Researcher: The target is a Nautiliaceae ribonuclease P protein component: MSGLNKKEIKDVLKKGKRFYSDNFLLYYLPSDTLKVSPIVSKKISKKAVIRNKIKRRIRYIAYNLLSNGGFAIVAKKDISEYDFEKLYEEFKKLATKIN
The starting antibody Fv is: VH: QVQLVQSGAEVKKPGSSVKVSCKASGYTLSRQLIHWVRQAPGQGLEWIGYIIISGDIAEYNQKFKDKATITADESTNTAYMELSSLRSEDTAVYYCARIFLDFDYWGQGTLVTVSS VL: DIQMTQSPSTLSASVGDRVTITCSASSSRSRVHWYQQKPGKAPKLLIYTVDKLQSGVPARFSGSGSGTEFTLTISSLQPDDFATYYCHQPLNPPLTFGQGTKVEVK
Where is the site?

Modeller: Mainly on two helical stretches of the target, Arg56 to Leu65 and Phe84 to Tyr88, plus nearby loops. All structures and binding effects here are computed, with nothing measured. Numbering runs sequentially along each chain. Binder residues are marked heavy or light; unmarked residues are the target's.

Researcher: Do light R31F, L91A, N92Y and L95F together weaken binding?

Modeller: No, predicted binding is stronger, making this the running best. In CDR-L1, light Phe31 trades a salt bridge to Glu89 and possible repulsion from Lys92 for packing against Phe84 and Glu85. In CDR-L3, light Ala91 retains only Phe84, light Tyr92 hydrogen-bonds to that residue's backbone, and light Phe95 stays against Tyr60. Rings plausibly suit this aromatic surface, but no mutation is isolated.

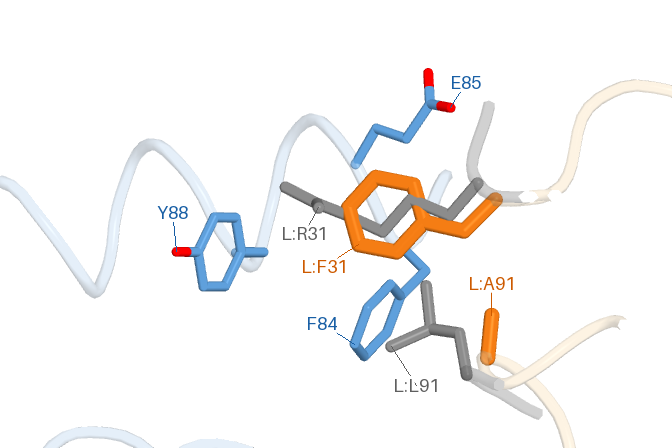
Light R31F and L91A near Phe84, Glu85 and Tyr88, with the old binder laid onto the new pose, old side chains gray, new ones orange and target residues blue. These views use one predicted model apiece and draw its polar contacts as dashes; the text counts only contacts that most of the models share.

Researcher: What happens with heavy E59D plus light R29D, S30K and Y92V?

Modeller: Predicted binding decreases sharply. Light Val92 loses the tyrosine's hold on Phe84, and the shorter heavy Asp59 hardly reaches Arg56. Light Asp29 only grazes Asp83, a like charge, and light Lys30 finds no partner.

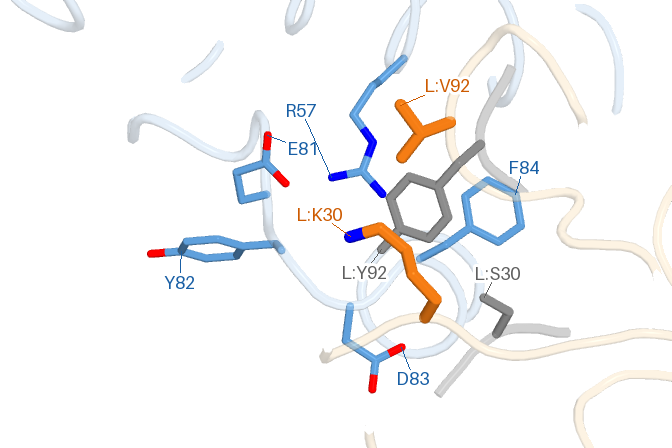
Light Y92V and S30K near Arg57, Glu81 and Phe84.

Researcher: Does heavy G55W gain or lose affinity?

Modeller: It loses a great deal of predicted affinity. This CDR-H2 glycine hydrogen-bonds to Ser2 through its backbone. Tryptophan instead packs against Met1, Gly3, Arg59 and Tyr63, but the pose shifts and heavy Glu59 leaves Arg56.

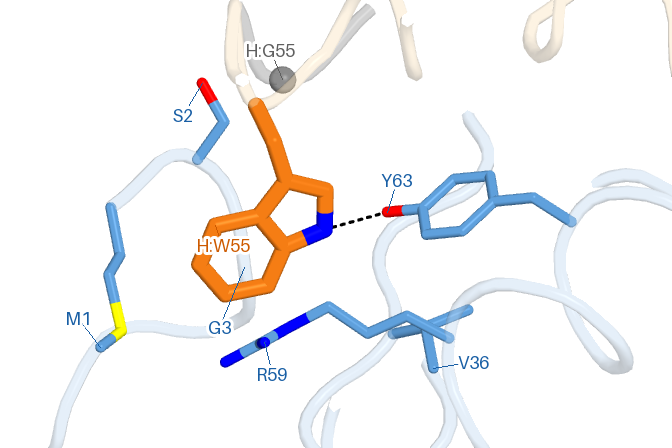
Heavy G55W near Met1, Arg59 and Tyr63.

Researcher: Could heavy L33V boost binding?

Modeller: Yes, the prediction improves, and this becomes the running best. In CDR-H1, leucine touches only Tyr60, whereas valine also meets Tyr63 and Asn64, and heavy His35 gains a hydrogen bond to Tyr60. The smaller side chain probably lets the helix settle closer, although light Phe31 loses some packing.

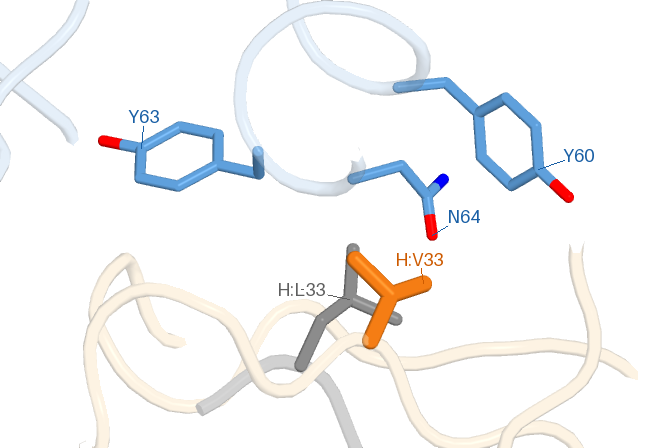
Heavy L33V near Tyr60, Tyr63 and Asn64.

Researcher: Is a design with heavy I57T and F100Y plus light A91V and Y92W tighter or looser?

Modeller: Much looser, as modelled. Heavy Phe100 in CDR-H3 contacts Tyr60, Asn64 and Tyr88; tyrosine keeps only Asn64. Heavy Thr57 loosens on Arg59, and light Trp92 lacks the tyrosine's hydrogen bonds, by now to Lys53 and Glu81. Light Val91 touches more, but the pose shifts and heavy Val33 leaves Tyr60.

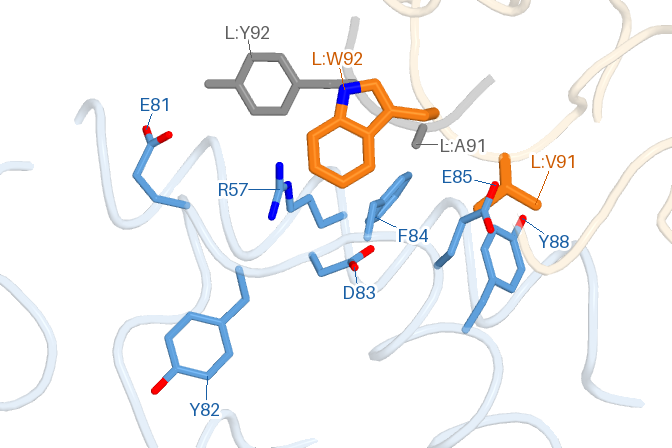
Light Y92W and A91V near Glu81, Phe84 and Tyr88.

Researcher: With heavy Val33 in place, does heavy G55W weaken binding?

Modeller: Yes, it is predicted to be far weaker. Glycine only brushes Met1 and Ser2, while tryptophan packs widely and hydrogen-bonds to Tyr63. Contacts lost elsewhere, such as heavy Leu101 with Glu85, may outweigh that.

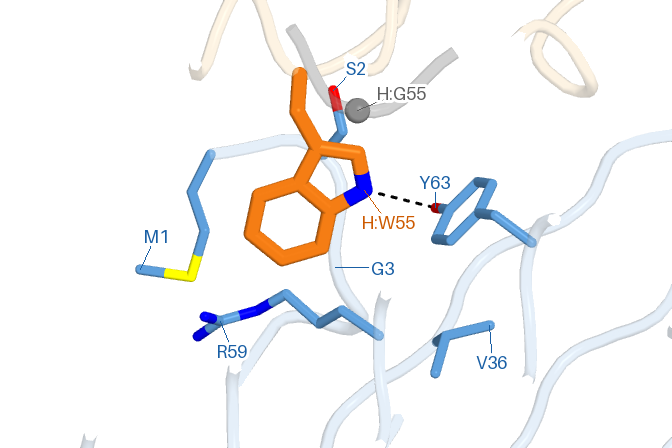
Heavy G55W near Ser2, Arg59 and Tyr63.

Researcher: What does heavy R98G do?

Modeller: Computed binding falls steeply. This CDR-H3 arginine hydrogen-bonds to Asn64's side chain and backbone, and glycine does neither. The pose shifts, and heavy His35 and Phe100 lose contacts with Tyr60.

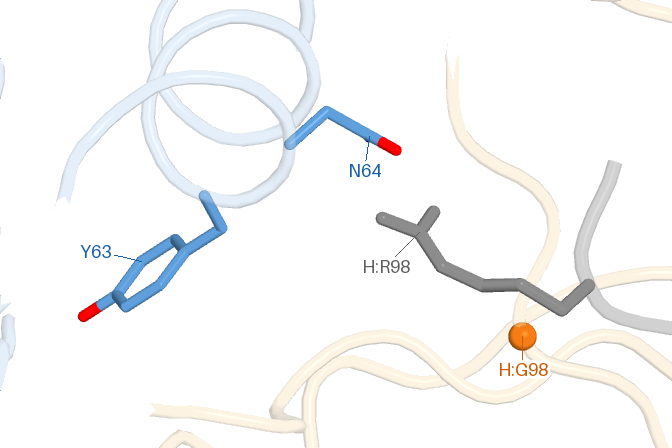
Heavy R98G near Tyr63 and Asn64.

Researcher: Does heavy E59Q gain or lose affinity?

Modeller: It loses predicted affinity. The CDR-H2 glutamate forms a salt bridge with Arg56, which glutamine merely skims. Their sizes are similar, so charge probably matters.

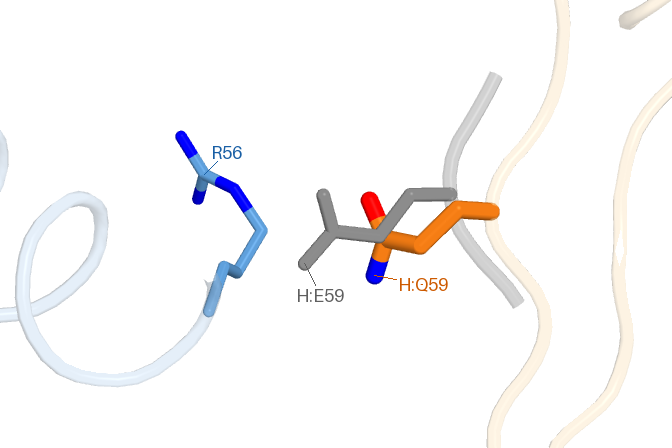
Heavy E59Q near Arg56.

Researcher: Could heavy R31N, S54T, E59M and F103L boost binding?

Modeller: No, the model expects reduced binding. Heavy Asn31 and Thr54 turn glancing contacts into packing against Leu34 and Tyr63 respectively. However, heavy Met59 gives up the Arg56 salt bridge, a plausible cost, and heavy Leu103 loses a faint touch on Asn64.

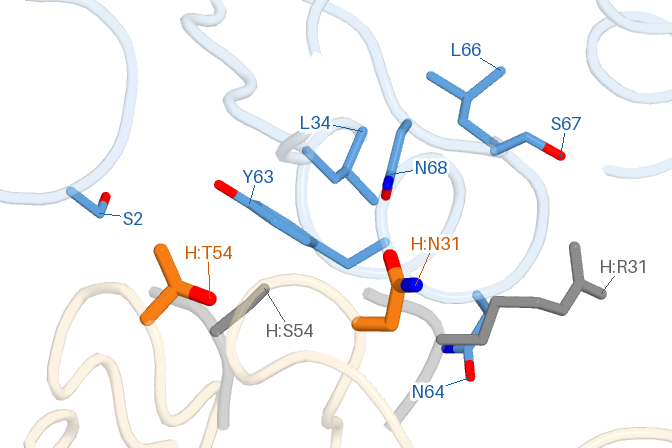
Heavy R31N and S54T near Leu34, Tyr63 and Asn64.

Researcher: Is heavy G55W with light R29L tighter or looser than the running best?

Modeller: Far looser in the prediction. Heavy Trp55 again reaches Arg59 and Tyr63, while light Leu29 forfeits a salt bridge to Asp83. The tryptophan does badly alone, so leucine's share is unclear.

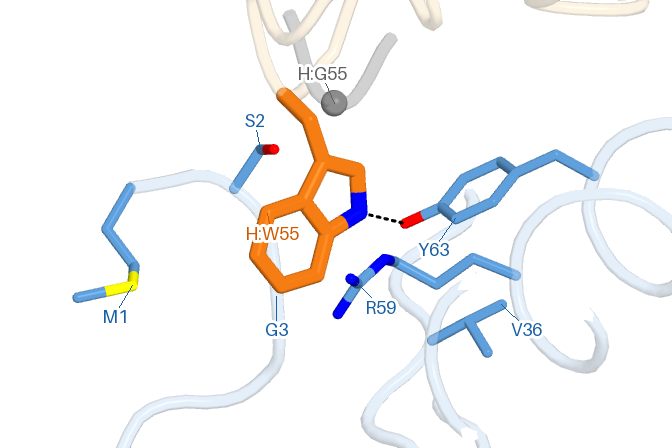
Heavy G55W near Gly3, Arg59 and Tyr63.

Researcher: Does heavy G55W paired with heavy F100T weaken binding?

Modeller: No, predicted binding is about equivalent, and the running best stands. Heavy Trp55 makes the same contacts, and heavy Thr100 gives up the phenylalanine's packing. The pose shifts, with heavy Asp102 gaining a salt bridge to Lys92, but the contacts don't really explain why this pair holds level.

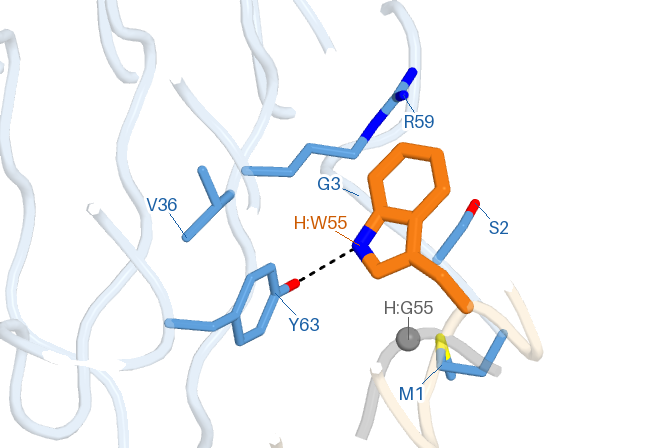
Heavy G55W near Ser2, Gly3 and Tyr63.

Researcher: What happens with heavy R98V?

Modeller: Predicted binding decreases, though less than with glycine. The hydrogen bonds to Asn64 disappear, and heavy Val33 and Phe100 leave Tyr60. Both replacements disturb Tyr60 contacts, suggesting that arginine also helps position its neighbours.

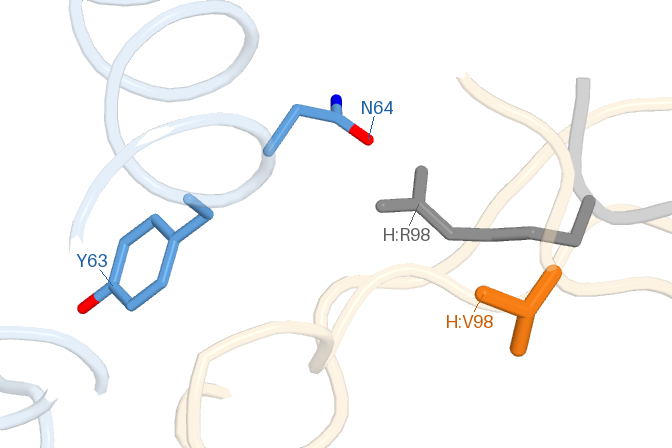
Heavy R98V near Tyr63 and Asn64.

Researcher: Do heavy L101F and light Y92F gain or lose affinity?

Modeller: They gain predicted affinity, giving a new running best. Heavy Phe101 keeps the leucine's contacts with Glu85 and Tyr88 and adds Phe84, plausibly a good fit for a ring. Light Phe92 sheds the hydrogen bonds to Lys53 and Glu81 but still lies against Arg57 and Glu81. Heavy Gln32 gains a backbone hydrogen bond to Tyr63, while heavy Arg98 loses a bond to Asn64. Neither mutation can take sole credit.

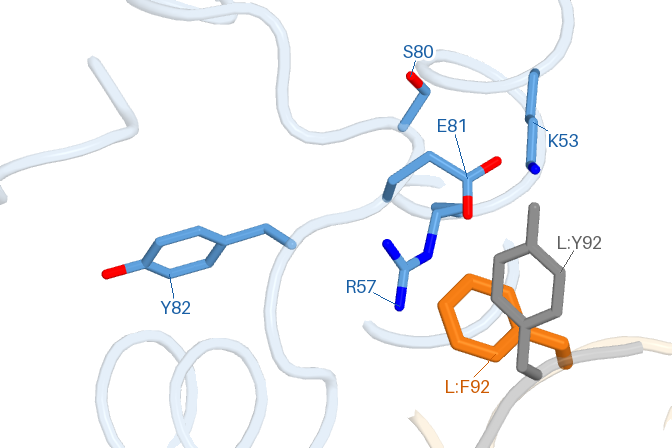
Light Y92F near Lys53, Arg57 and Glu81.

Researcher: Could heavy F100T and F101P plus light A91L and F92Y boost binding?

Modeller: No, they are expected to reduce it greatly. The heavy rings span Tyr60 to Tyr88; threonine keeps only Asn64 and proline only Tyr88. Light Leu91 and Tyr92 add contacts around Phe84, but the pose shifts and heavy Gln32 leaves Tyr63.

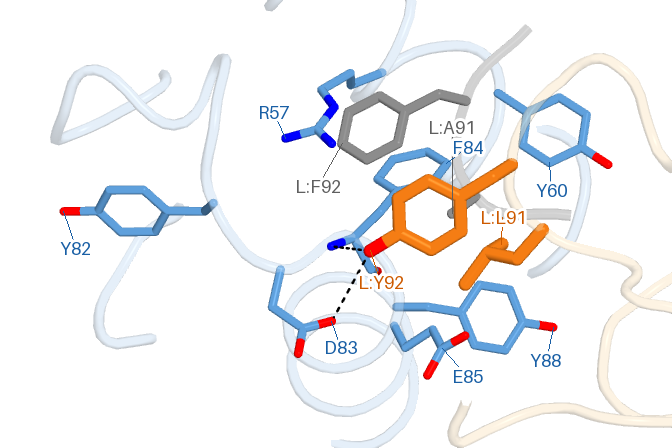
Light F92Y and A91L near Asp83, Phe84 and Tyr88.

Researcher: Are heavy F100Y and D102N plus light A91V and F92T tighter or looser?

Modeller: Much looser, by prediction. Heavy Tyr100 only brushes Tyr63, so its hydroxyl may fit poorly in the phenylalanine's largely nonpolar place. Heavy Asn102 loses a marginal Tyr88 contact. The pose shifts, with light Val91 spreading to Glu85 and Tyr88, and light Thr92 leaving Arg57 and Glu81 for Phe84.

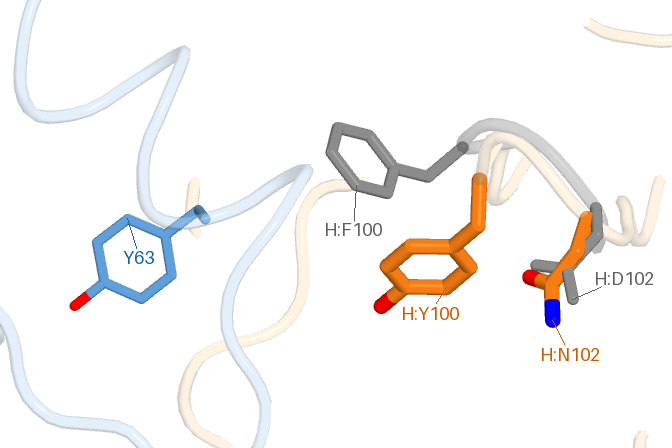
Heavy F100Y and D102N with Tyr63, the old binder laid onto the new pose.

Researcher: Do heavy G55D and F101N plus light A91V and F92Y weaken binding?

Modeller: Yes, modelled binding is far weaker. Heavy Asp55 gains hydrogen bonds and a salt bridge to Arg59, but polar heavy Asn101 abandons Phe84, Glu85 and Tyr88. Light Val91 touches those residues, evidently without compensating, and light Tyr92 moves from Arg57 and Glu81 to Phe84.

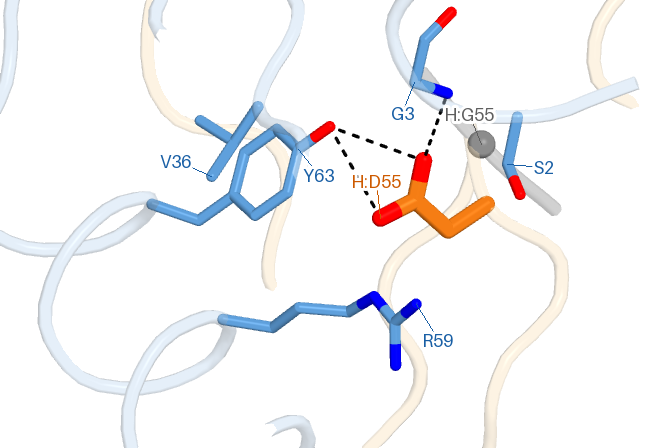
Heavy G55D near Gly3, Arg59 and Tyr63.

Researcher: What does heavy G55W alone do to this running best?

Modeller: Predicted binding drops sharply. Tryptophan adds hydrogen bonds to Ser2's backbone and Tyr63, while heavy Gln32 stops packing against Tyr63. That small loss hardly explains so large a drop.

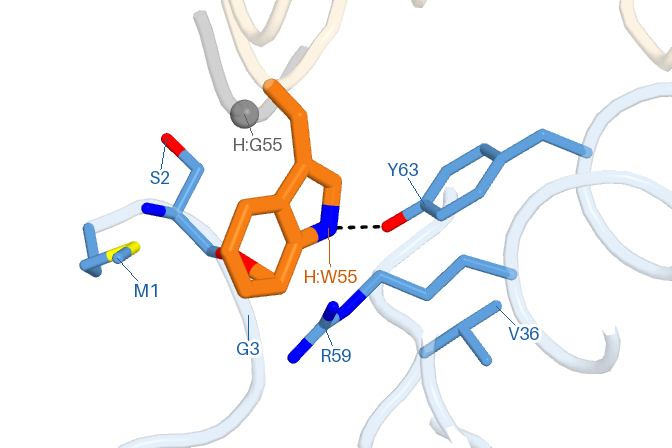
Heavy G55W near Ser2, Gly3 and Tyr63.

Researcher: Do heavy F100T and light F92Y gain or lose affinity?

Modeller: They lose much predicted affinity. Heavy Thr100 retains just a trace of contact with Asn64, light Tyr92 swaps Arg57 and Glu81 for Phe84, and heavy Gln32 leaves Tyr63. Light Tyr92 features in earlier running bests, so I suspect the missing heavy ring.

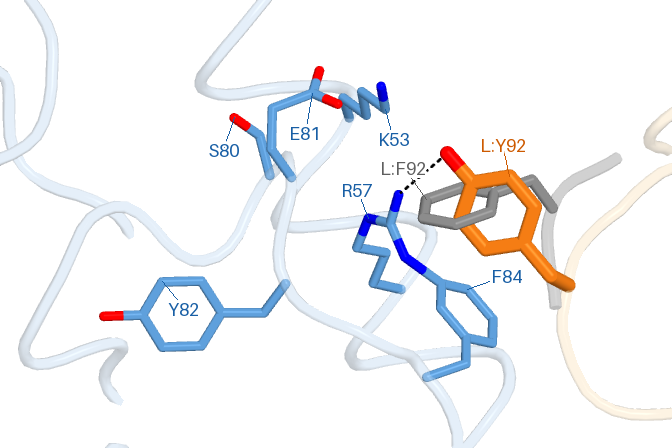
Light F92Y near Arg57, Glu81 and Phe84.

Researcher: Which design is best overall?

Modeller: The one carrying heavy L33V and L101F with light R31F, L91A, N92F and L95F. It is predicted to bind far better than the start, with a confidently modelled interface: VH: QVQLVQSGAEVKKPGSSVKVSCKASGYTLSRQVIHWVRQAPGQGLEWIGYIIISGDIAEYNQKFKDKATITADESTNTAYMELSSLRSEDTAVYYCARIFFDFDYWGQGTLVTVSS VL: DIQMTQSPSTLSASVGDRVTITCSASSSRSFVHWYQQKPGKAPKLLIYTVDKLQSGVPARFSGSGSGTEFTLTISSLQPDDFATYYCHQPAFPPFTFGQGTKVEVK

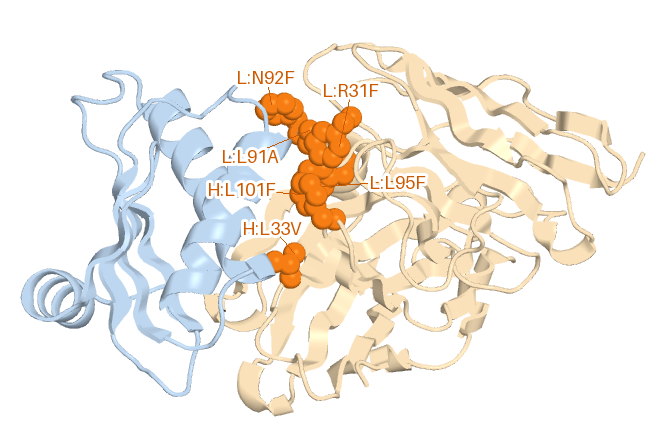
The final complex, with the target pale blue, the binder pale orange and side chains that differ from the start as orange spheres.

Researcher: What does this target want from a binder?

Modeller: The predictions favor aromatic packing across both helices. Heavy Phe100 bridges Tyr60 and Tyr88, heavy Phe101 and light Phe31 cover Phe84 and Glu85, and light Phe92 lies against Arg57 and Glu81. Compact heavy Val33 joins heavy His35, heavy Tyr50 and light Phe95 around Tyr60. Small light Ala91 sits against Phe84, though larger replacements appear only alongside other mutations.

They also favor keeping heavy Arg98 and Glu59, whose replacement costs predicted binding, although neither is among the final design's main contacts. Avoid polar replacements for the CDR-H3 phenylalanines, and keep heavy Gly55: tryptophan there adds contacts, yet at best breaks even.